The target is mitochondrial 5-demethoxyubiquinone hydroxylase.

Target sequence: MSCAGVAAAPCLWRLRPGARRSLSAYGRRISVRFRSSGMTLDNINRAAVDRIIRVDHAGEYGANRIYAGQMAVLGRTSVGPVIQKMWDQEKDHLKKFNELMVTFRVRPTVLMPLWNVLGFALGAGTALLGKEGAMACTVAVEESIAHHYNNQIRTLMEEDPEKYEELLQLIKKFRDEELEHHDIGLDHDAELAPAYAVLKSIIQAGCRVAIYLSERL

Starting minibinder: YKKLIKIISIISLKLMVFIFKILLKIFKKINKKKGGKEDKKEREEMMENFKEVFKEAFKEQKKIIKLL

The predicted pose of the binder on its target:
Amino acid sequence: MSCAGVAAAPCLWRLRPGARRSLSAYGRRISVRFRSSGMTLDNINRAAVDRIIRVDHAGEYGANRIYAGQMAVLGRTSVGPVIQKMWDQEKDHLKKFNELMVTFRVRPTVLMPLWNVLGFALGAGTALLGKEGAMACTVAVEESIAHHYNNQIRTLMEEDPEKYEELLQLIKKFRDEELEHHDIGLDHDAELAPAYAVLKSIIQAGCRVAIYLSERL
Amino acid sequence: YKKLIKIISIISLKLMVFIFKILLKIFKKINKKKGGKEDKKEREEMMENFKEVFKEAFKEQKKIIKLL
């Protein structure tokens, strides 16, 4: 039920101070464009953006390592070009977050050496089960990343969608591309992998742990 | 902070060597069981590709540790 006629009664979700077009009461002075967009260091919640950029960079790095592991086993097979195409998009994602780290002076997670090893091992290990194993890994990981991106989108929309519009557009774009990889995995027999449901659950639990740690370290 | 980086770096290098040995053993075992004659050459090429890509991952690991 919508709360359209709230003027006659108090409404608990009333608009917060600083609604649209007001000058911010939180010390924001001017908006300067985020390099090629419009988000600036001075008009953002720096701690939240720092965490978002760090964990998303870690996630894209881990995905990159997973694809590297898959290519190490399956790169010279007929599925190799499919994996390479998805890996090339992940390289673009990682490049973008590397640029954001420079712009916003965000350090990478200290866990990078660990994600290099574990990502490669996961990608190579599942690829040793065949194309189906590699695609099941891709489906599991991309679903987890897409879910993570959706959580970030929700949080940024709730805080201030106009302030974070450029970051929101970027994350939405990357989320959609991860969902394409998810669908590619399903189209290439991911569900035929041995013990698919168990494999997917274990990988997704691992993704939840990795995201949790990367947000804090 | 520097102590944490050193600990993670040491653990990661040991883990990398351990995982490589395991994956290589599994890869060799799979190649033995699937010893079809025409597929043998392709699997040997896949094994060499695996070793090469692993060498690149090891170089990446050293680069990451140096940057941290």

All structures and outcomes here come from computer prediction, and none has been measured in an assay.

With Q61→I in the binder, computed binding goes down. Q61, in the binder's second helix, rests against target P113 and hydrogen bonds to both its backbone and target N116. Isoleucine's side chain can make neither bond, which may be the problem, but the variant's placement is too uncertain to read contacts from. The starting design remains the parent, the best design so far and the one on which changes are made.

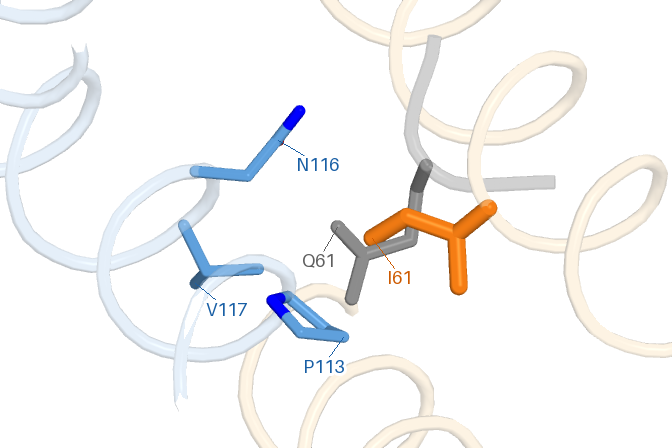
Binder Q61→I beside target P113, N116 and V117, with the old side chain in gray, the new one in orange and target residues in blue. Each close-up shows one of several predicted models, with close polar atoms joined by dashes; some don't hold up in repeat predictions, and the text doesn't count them.

K2→R leaves predicted affinity about the same. Neither side chain holds a steady contact with the target from this spot at the start of the first helix, and the charge is conserved. Binder L23 picks up target L128 elsewhere, to no evident benefit. The change is not kept.

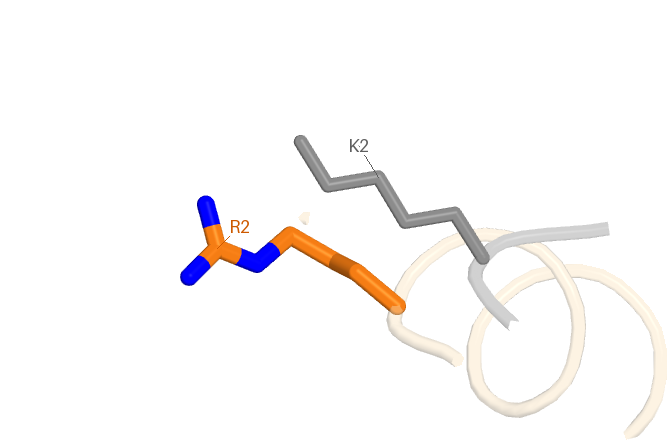
Binder K2→R, with no target residue near enough to be drawn.

Predicted affinity decreases for S12→R + I19→M + Q61→W. In the parent, S12 and Q61 meet target P113 from different helices, while I19 lies against target A121. Two much larger side chains could crowd the proline, but the complex is not modelled reliably and no single change can be blamed.

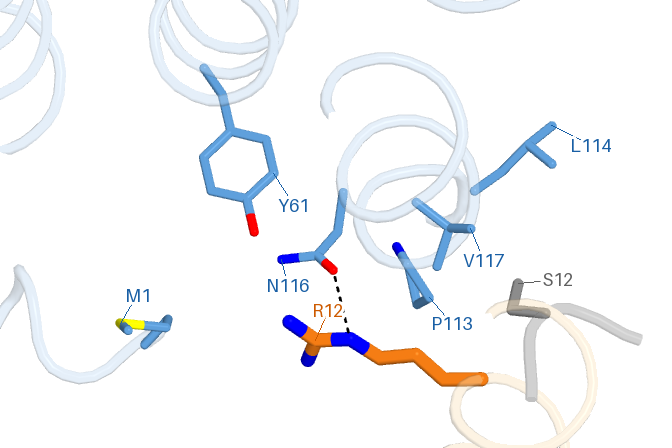
Binder S12→R with nearby target residues, including P113, L114, N116 and V117.

Q61→S makes computed binding go down, again without a dependable binding geometry. Serine is polar, but probably too short to reach the target's P113 backbone and N116 as glutamine does. Polarity alone does not seem to be enough here.

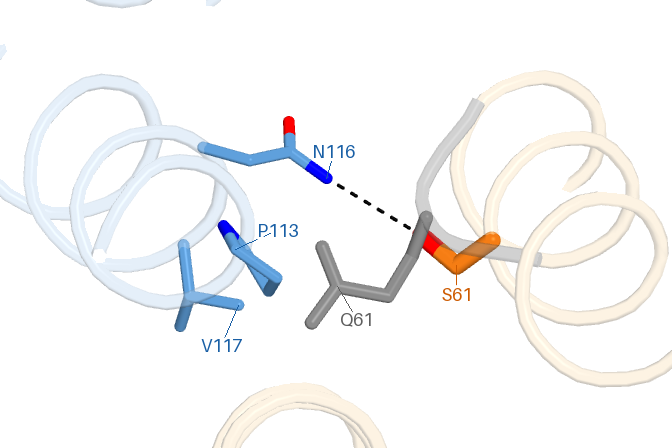
Binder Q61→S near target P113, N116 and V117.

For S12→W, predicted affinity decreases sharply. The small serine sits directly against target P113, and the variant has no trustworthy placement on the target. The likely reading is that this part of the first helix lies too close to the target to admit an indole ring.

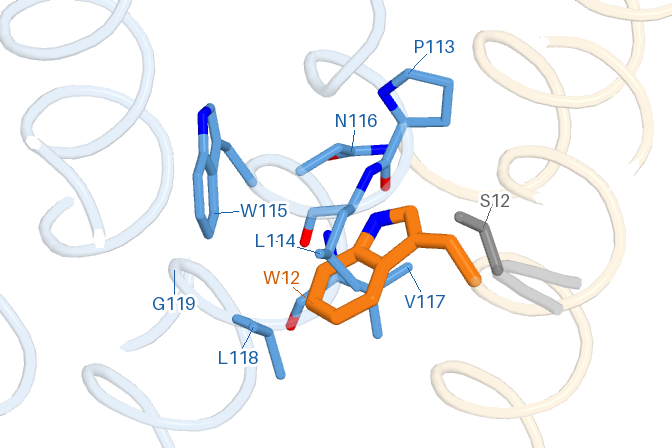
Binder S12→W, overlaid on the parent's pose, with the target stretch from P113 to G119.

With Q61→H, computed binding goes up. Histidine only grazes target P113 and N116, without glutamine's hydrogen bonds, while neighboring binder E60 gains a contact with N116. These contacts do not really explain the gain, and they show that the original bonds are not indispensable. Perhaps the site suits a medium-sized polar side chain, which would cover glutamine and histidine but exclude isoleucine, serine and tryptophan. This variant becomes the parent.

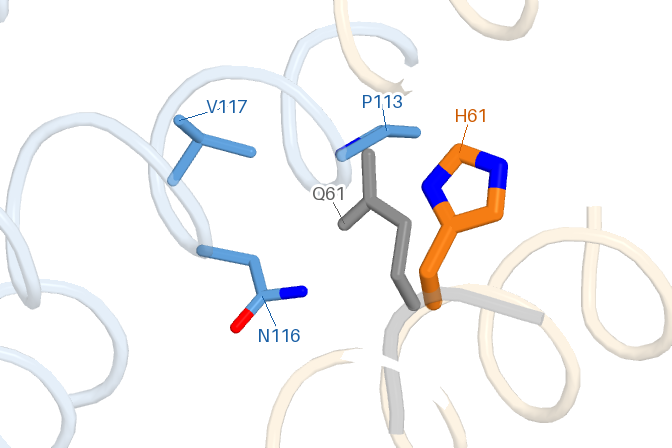
Binder Q61→H next to target P113, N116 and V117.

F50→K + E60→Y sends computed binding down a long way. Both positions are in the second helix. F50 covers target A72 and V73, whereas lysine offers only a hydrogen bond to the V73 backbone. E60 hydrogen bonds to target Y61 and touches N116, whereas tyrosine leans on target R65 instead. A few contacts appear elsewhere, but binder I30, N49 and A57 each lose one. Putting a charge on a hydrophobic patch is plausibly costly, though the effect of losing glutamate cannot be separated from it.

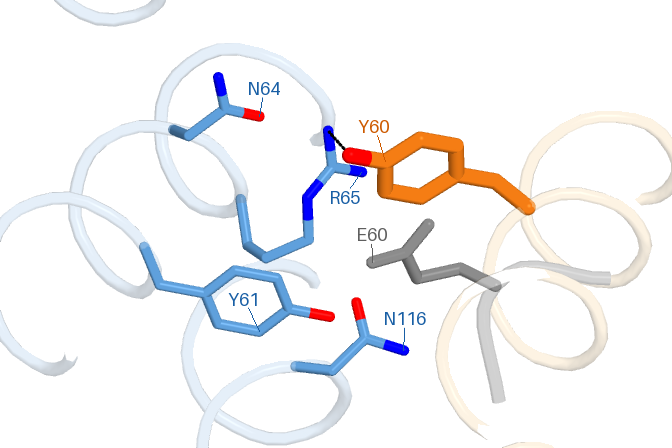
Binder E60→Y among target Y61, N64, R65 and N116.

Predicted affinity increases with A57→Q. The parent's alanine, in the second helix, contributes a backbone hydrogen bond to target N116. Glutamine reaches farther, hydrogen bonding to target R65 and lying against F120. That probably suits a spot where a charged group borders an aromatic surface. Binder E60 gives up its contacts with target Y61 and N116, while binder Y1, L4 and I5 gain contacts with target P108, V110 and P113, respectively. Q57 is carried forward.

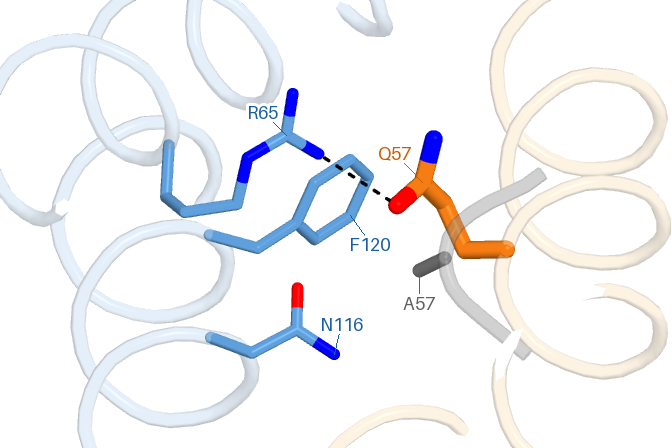
Binder A57→Q with target R65, N116 and F120.

I5→Y + E45→F + N49→L decreases predicted affinity. Tyrosine touches the same target residues as I5, V110 and P113, and F45 makes fuller contact with target R76 than glutamate does. The visible loss is at binder position 49: asparagine hydrogen bonds to R76 and the backbone of target M71 and A72, while leucine merely brushes R76. Removing both a polar partner and a negative charge beside an arginine may account for the drop, although none of the changes is tested alone.

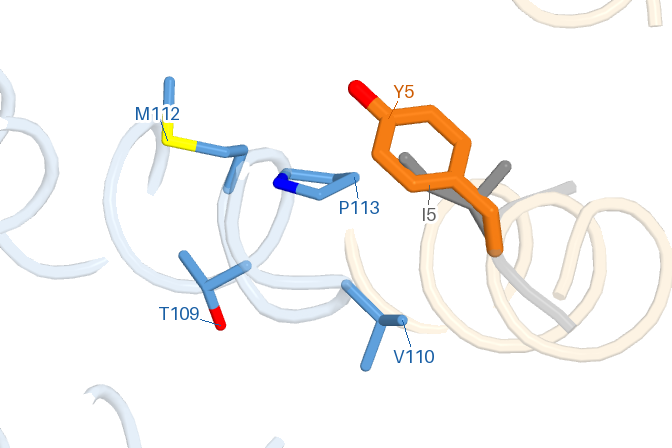
Binder I5→Y near target T109, V110, M112 and P113.

Computed binding also goes down with I5→N + I30→Y + M46→W. N5 keeps target V110 but loses P113. Y30 no longer holds target L128, and W46 lacks methionine's contacts with target V73 and T77. The whole binder shifts, gaining hydrogen bonds from Q57 and E60 while shedding contacts along the first helix. The larger rings may fit poorly, but the shift makes it hard to assign a cause.

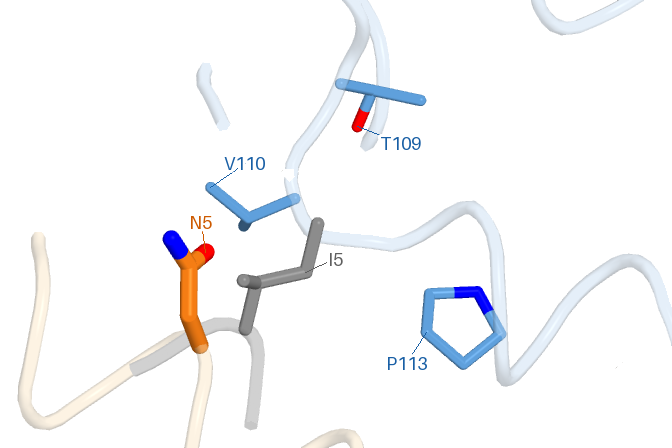
Binder I5→N near target T109, V110 and P113.

I8→V + S12→L brings a large decrease in predicted affinity, with no reliable arrangement of the complex. In the parent, I8 lies against target V110 and P113, and S12 touches P113 and hydrogen bonds to the target's L114 backbone. Leucine adds bulk and removes the hydroxyl. That fits the idea of a cramped site suggested by arginine and tryptophan at position 12, though shortening I8 may contribute too.

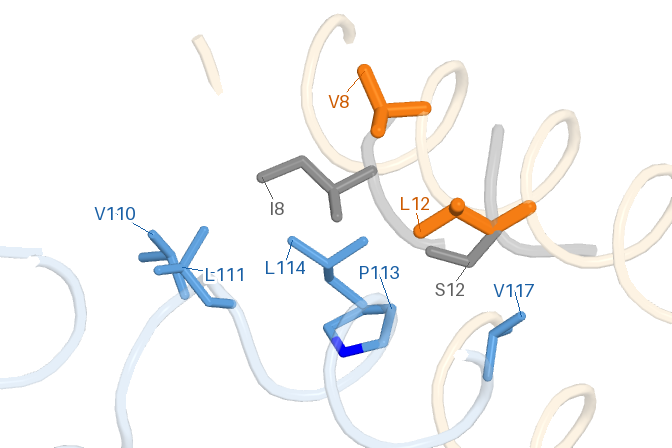
Binder I8→V + S12→L with target V110, L111, P113, L114 and V117.

With N49→H + L68→Q, predicted affinity increases. H49 packs against target A72 and R76 in place of asparagine's hydrogen bonds, and position 68, the binder's C-terminus, has no steady contact before or after. A flat, polar ring may sit well beside arginine, which would distinguish it from the leucine tried earlier. The contacts point toward position 49, but the gain belongs to the pair, and both changes enter the parent.

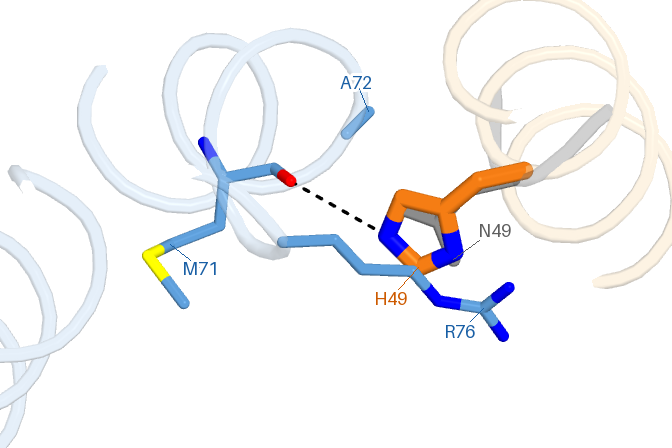
Binder N49→H beside target M71, A72 and R76.

Computed binding goes up for I5→R + I10→D + V53→A. R5 retains target V110 but lets go of P113, position 10 stays out of contact, and A53 keeps target A72 while losing F120. Around them the interface rearranges. Binder F54 takes up F120, Y1 hydrogen bonds to target R107, and I8 moves from target V110 to L111, while S9 loses P113 and S12 loses its hydrogen bond. The smaller residue at 53 might let the second helix settle differently, but the contacts give no clear explanation. All three changes are kept.

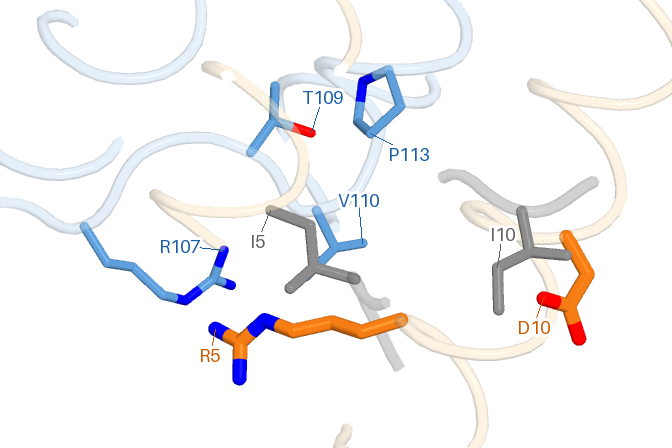
Binder I5→R + I10→D with target R107, T109, V110 and P113.

L23→F + I30→R has no appreciable effect on computed binding. In the first helix, phenylalanine packs onto target A121, A124, G125 and L128, which leucine only skims. R30, however, has less contact with L128 than isoleucine, and binder F27 loses target V73. Gains and losses may cancel, and the parent stays.

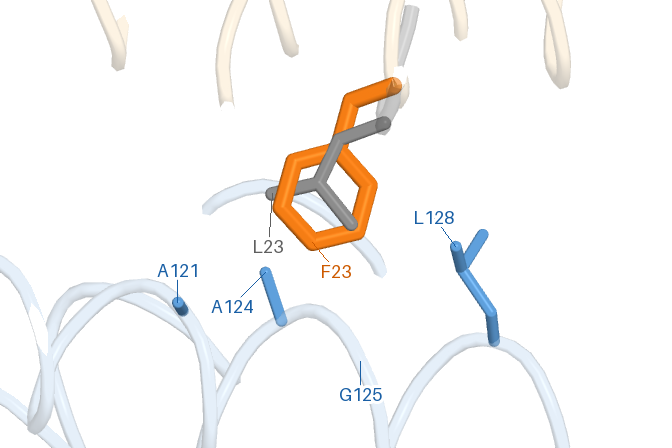
Binder L23→F facing target A121, A124, G125 and L128.

Predicted affinity holds steady with I19→V + I30→R. Valine still reaches target A121, and here arginine both lies against target L128 and hydrogen bonds to its backbone. Its long aliphatic stem can apparently stand in for isoleucine, but the extra bond brings no net gain, and neither change is adopted.

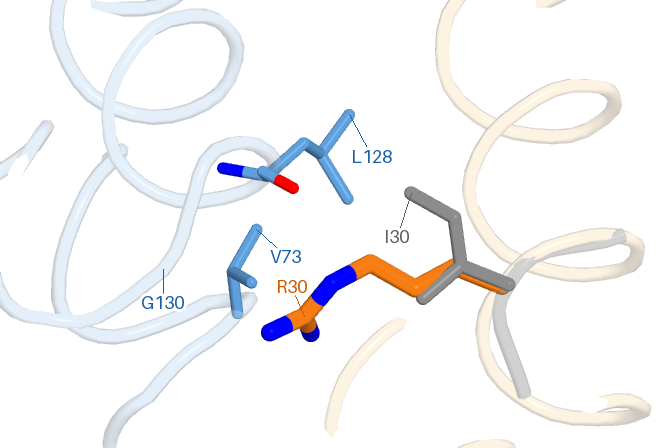
Binder I30→R near target V73, L128 and G130.

K66→A leaves computed binding essentially unchanged. This position near the end of the second helix has no steady target contact with either side chain, so its charge seems to matter little. The parent keeps K66.

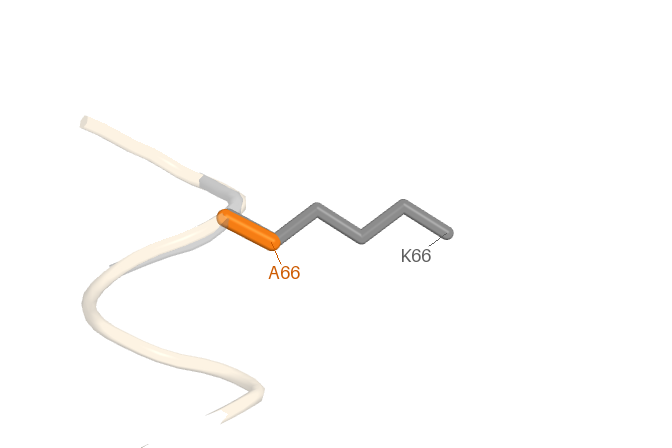
Binder K66→A, which has no target residue close enough to show.

For I8→Y + L23→R + F27→G, computed binding goes down steeply. Y8 keeps target L111 but trades P113 for L114. R23 touches target L128, bringing a charge to a nonpolar surface, and G27 loses phenylalanine's contacts with both target V73 and L128. Binder Y1 and L4 also lose their hold on target R107 and V110. Glycine tends to destabilize helices as well, so the first helix is probably compromised in several ways at once.

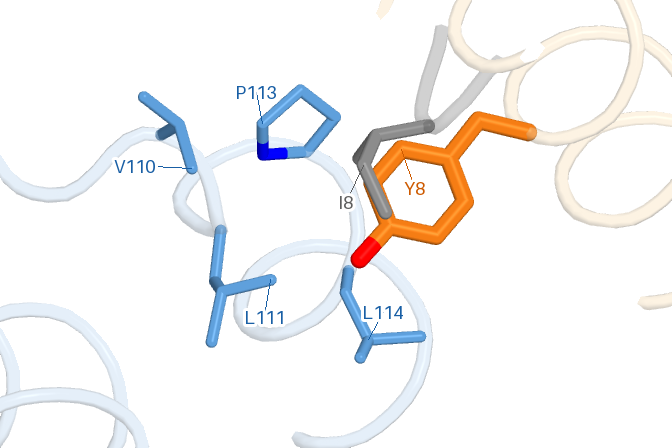
Binder I8→Y with target V110, L111, P113 and L114.

With I26→A + I30→R, predicted affinity stays about level. Alanine barely reaches target L128, which I26 packs against, but R30 again contacts that leucine and bonds to its backbone, and binder L23 gains target A124. This end of the helix seems tolerant, at least with F27 in place. The parent is retained.

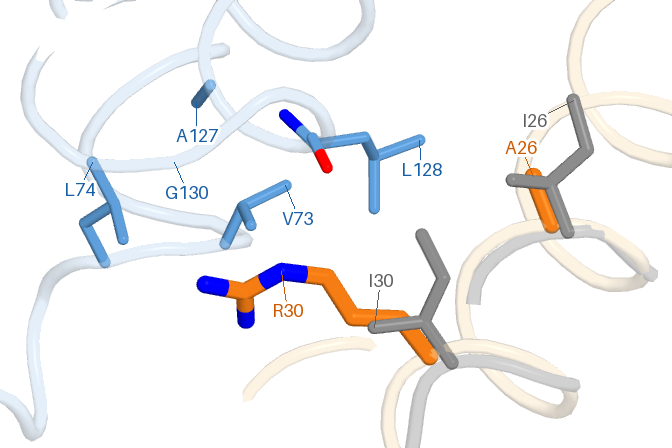
Binder I26→A + I30→R near target V73, L74, A127, L128 and G130.

The best design overall carries I5→R + I10→D + N49→H + V53→A + A57→Q + Q61→H + L68→Q. Its predicted affinity is far higher than the starting design's, and its interface is modelled with confidence.

Final sequence: YKKLRKIISDISLKLMVFIFKILLKIFKKINKKKGGKEDKKEREEMMEHFKEAFKEQFKEHKKIIKLQ

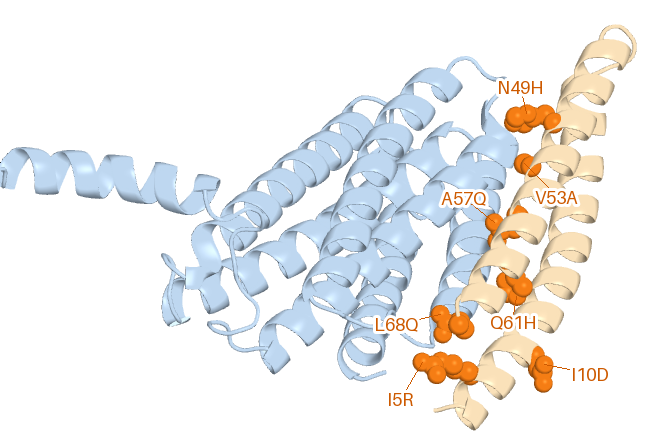
The whole final complex, with the target in pale blue, the binder in pale orange and side chains that differ from the start as orange spheres.

The predictions favor a binder that lays two helices over a largely hydrophobic surface and meets its edges with polar side chains. On the first helix, that means nonpolar L4 and I8 against target V110, L111 and P113, a small S12 beside P113, and L15, M16 and I19 along target V117 and A121. Binder F27 spans target V73 and L128, while positions 19, 26 and 30 allow some variation. On the second helix, F50 and F54 cover target A72, V73 and F120, with a small A53 between them, and I64 sits against target Y61, M112 and P113.

The best-supported polar choices, each tested alone, are binder Q57 and H61. In the final model, Q57 hydrogen bonds to target R65 and N116, and H61 bonds to N116 while resting on P113. Binder E60 pairs with target Y61, and E45 and H49 meet target R76, the former through a salt bridge. The predictions argue against bulk at binder position 12 and against isoleucine or serine at 61. With less certainty, because the changes come in groups, they also disfavor removing the aromatic rings at 27 and 50 or surrounding target R76 with purely hydrophobic side chains.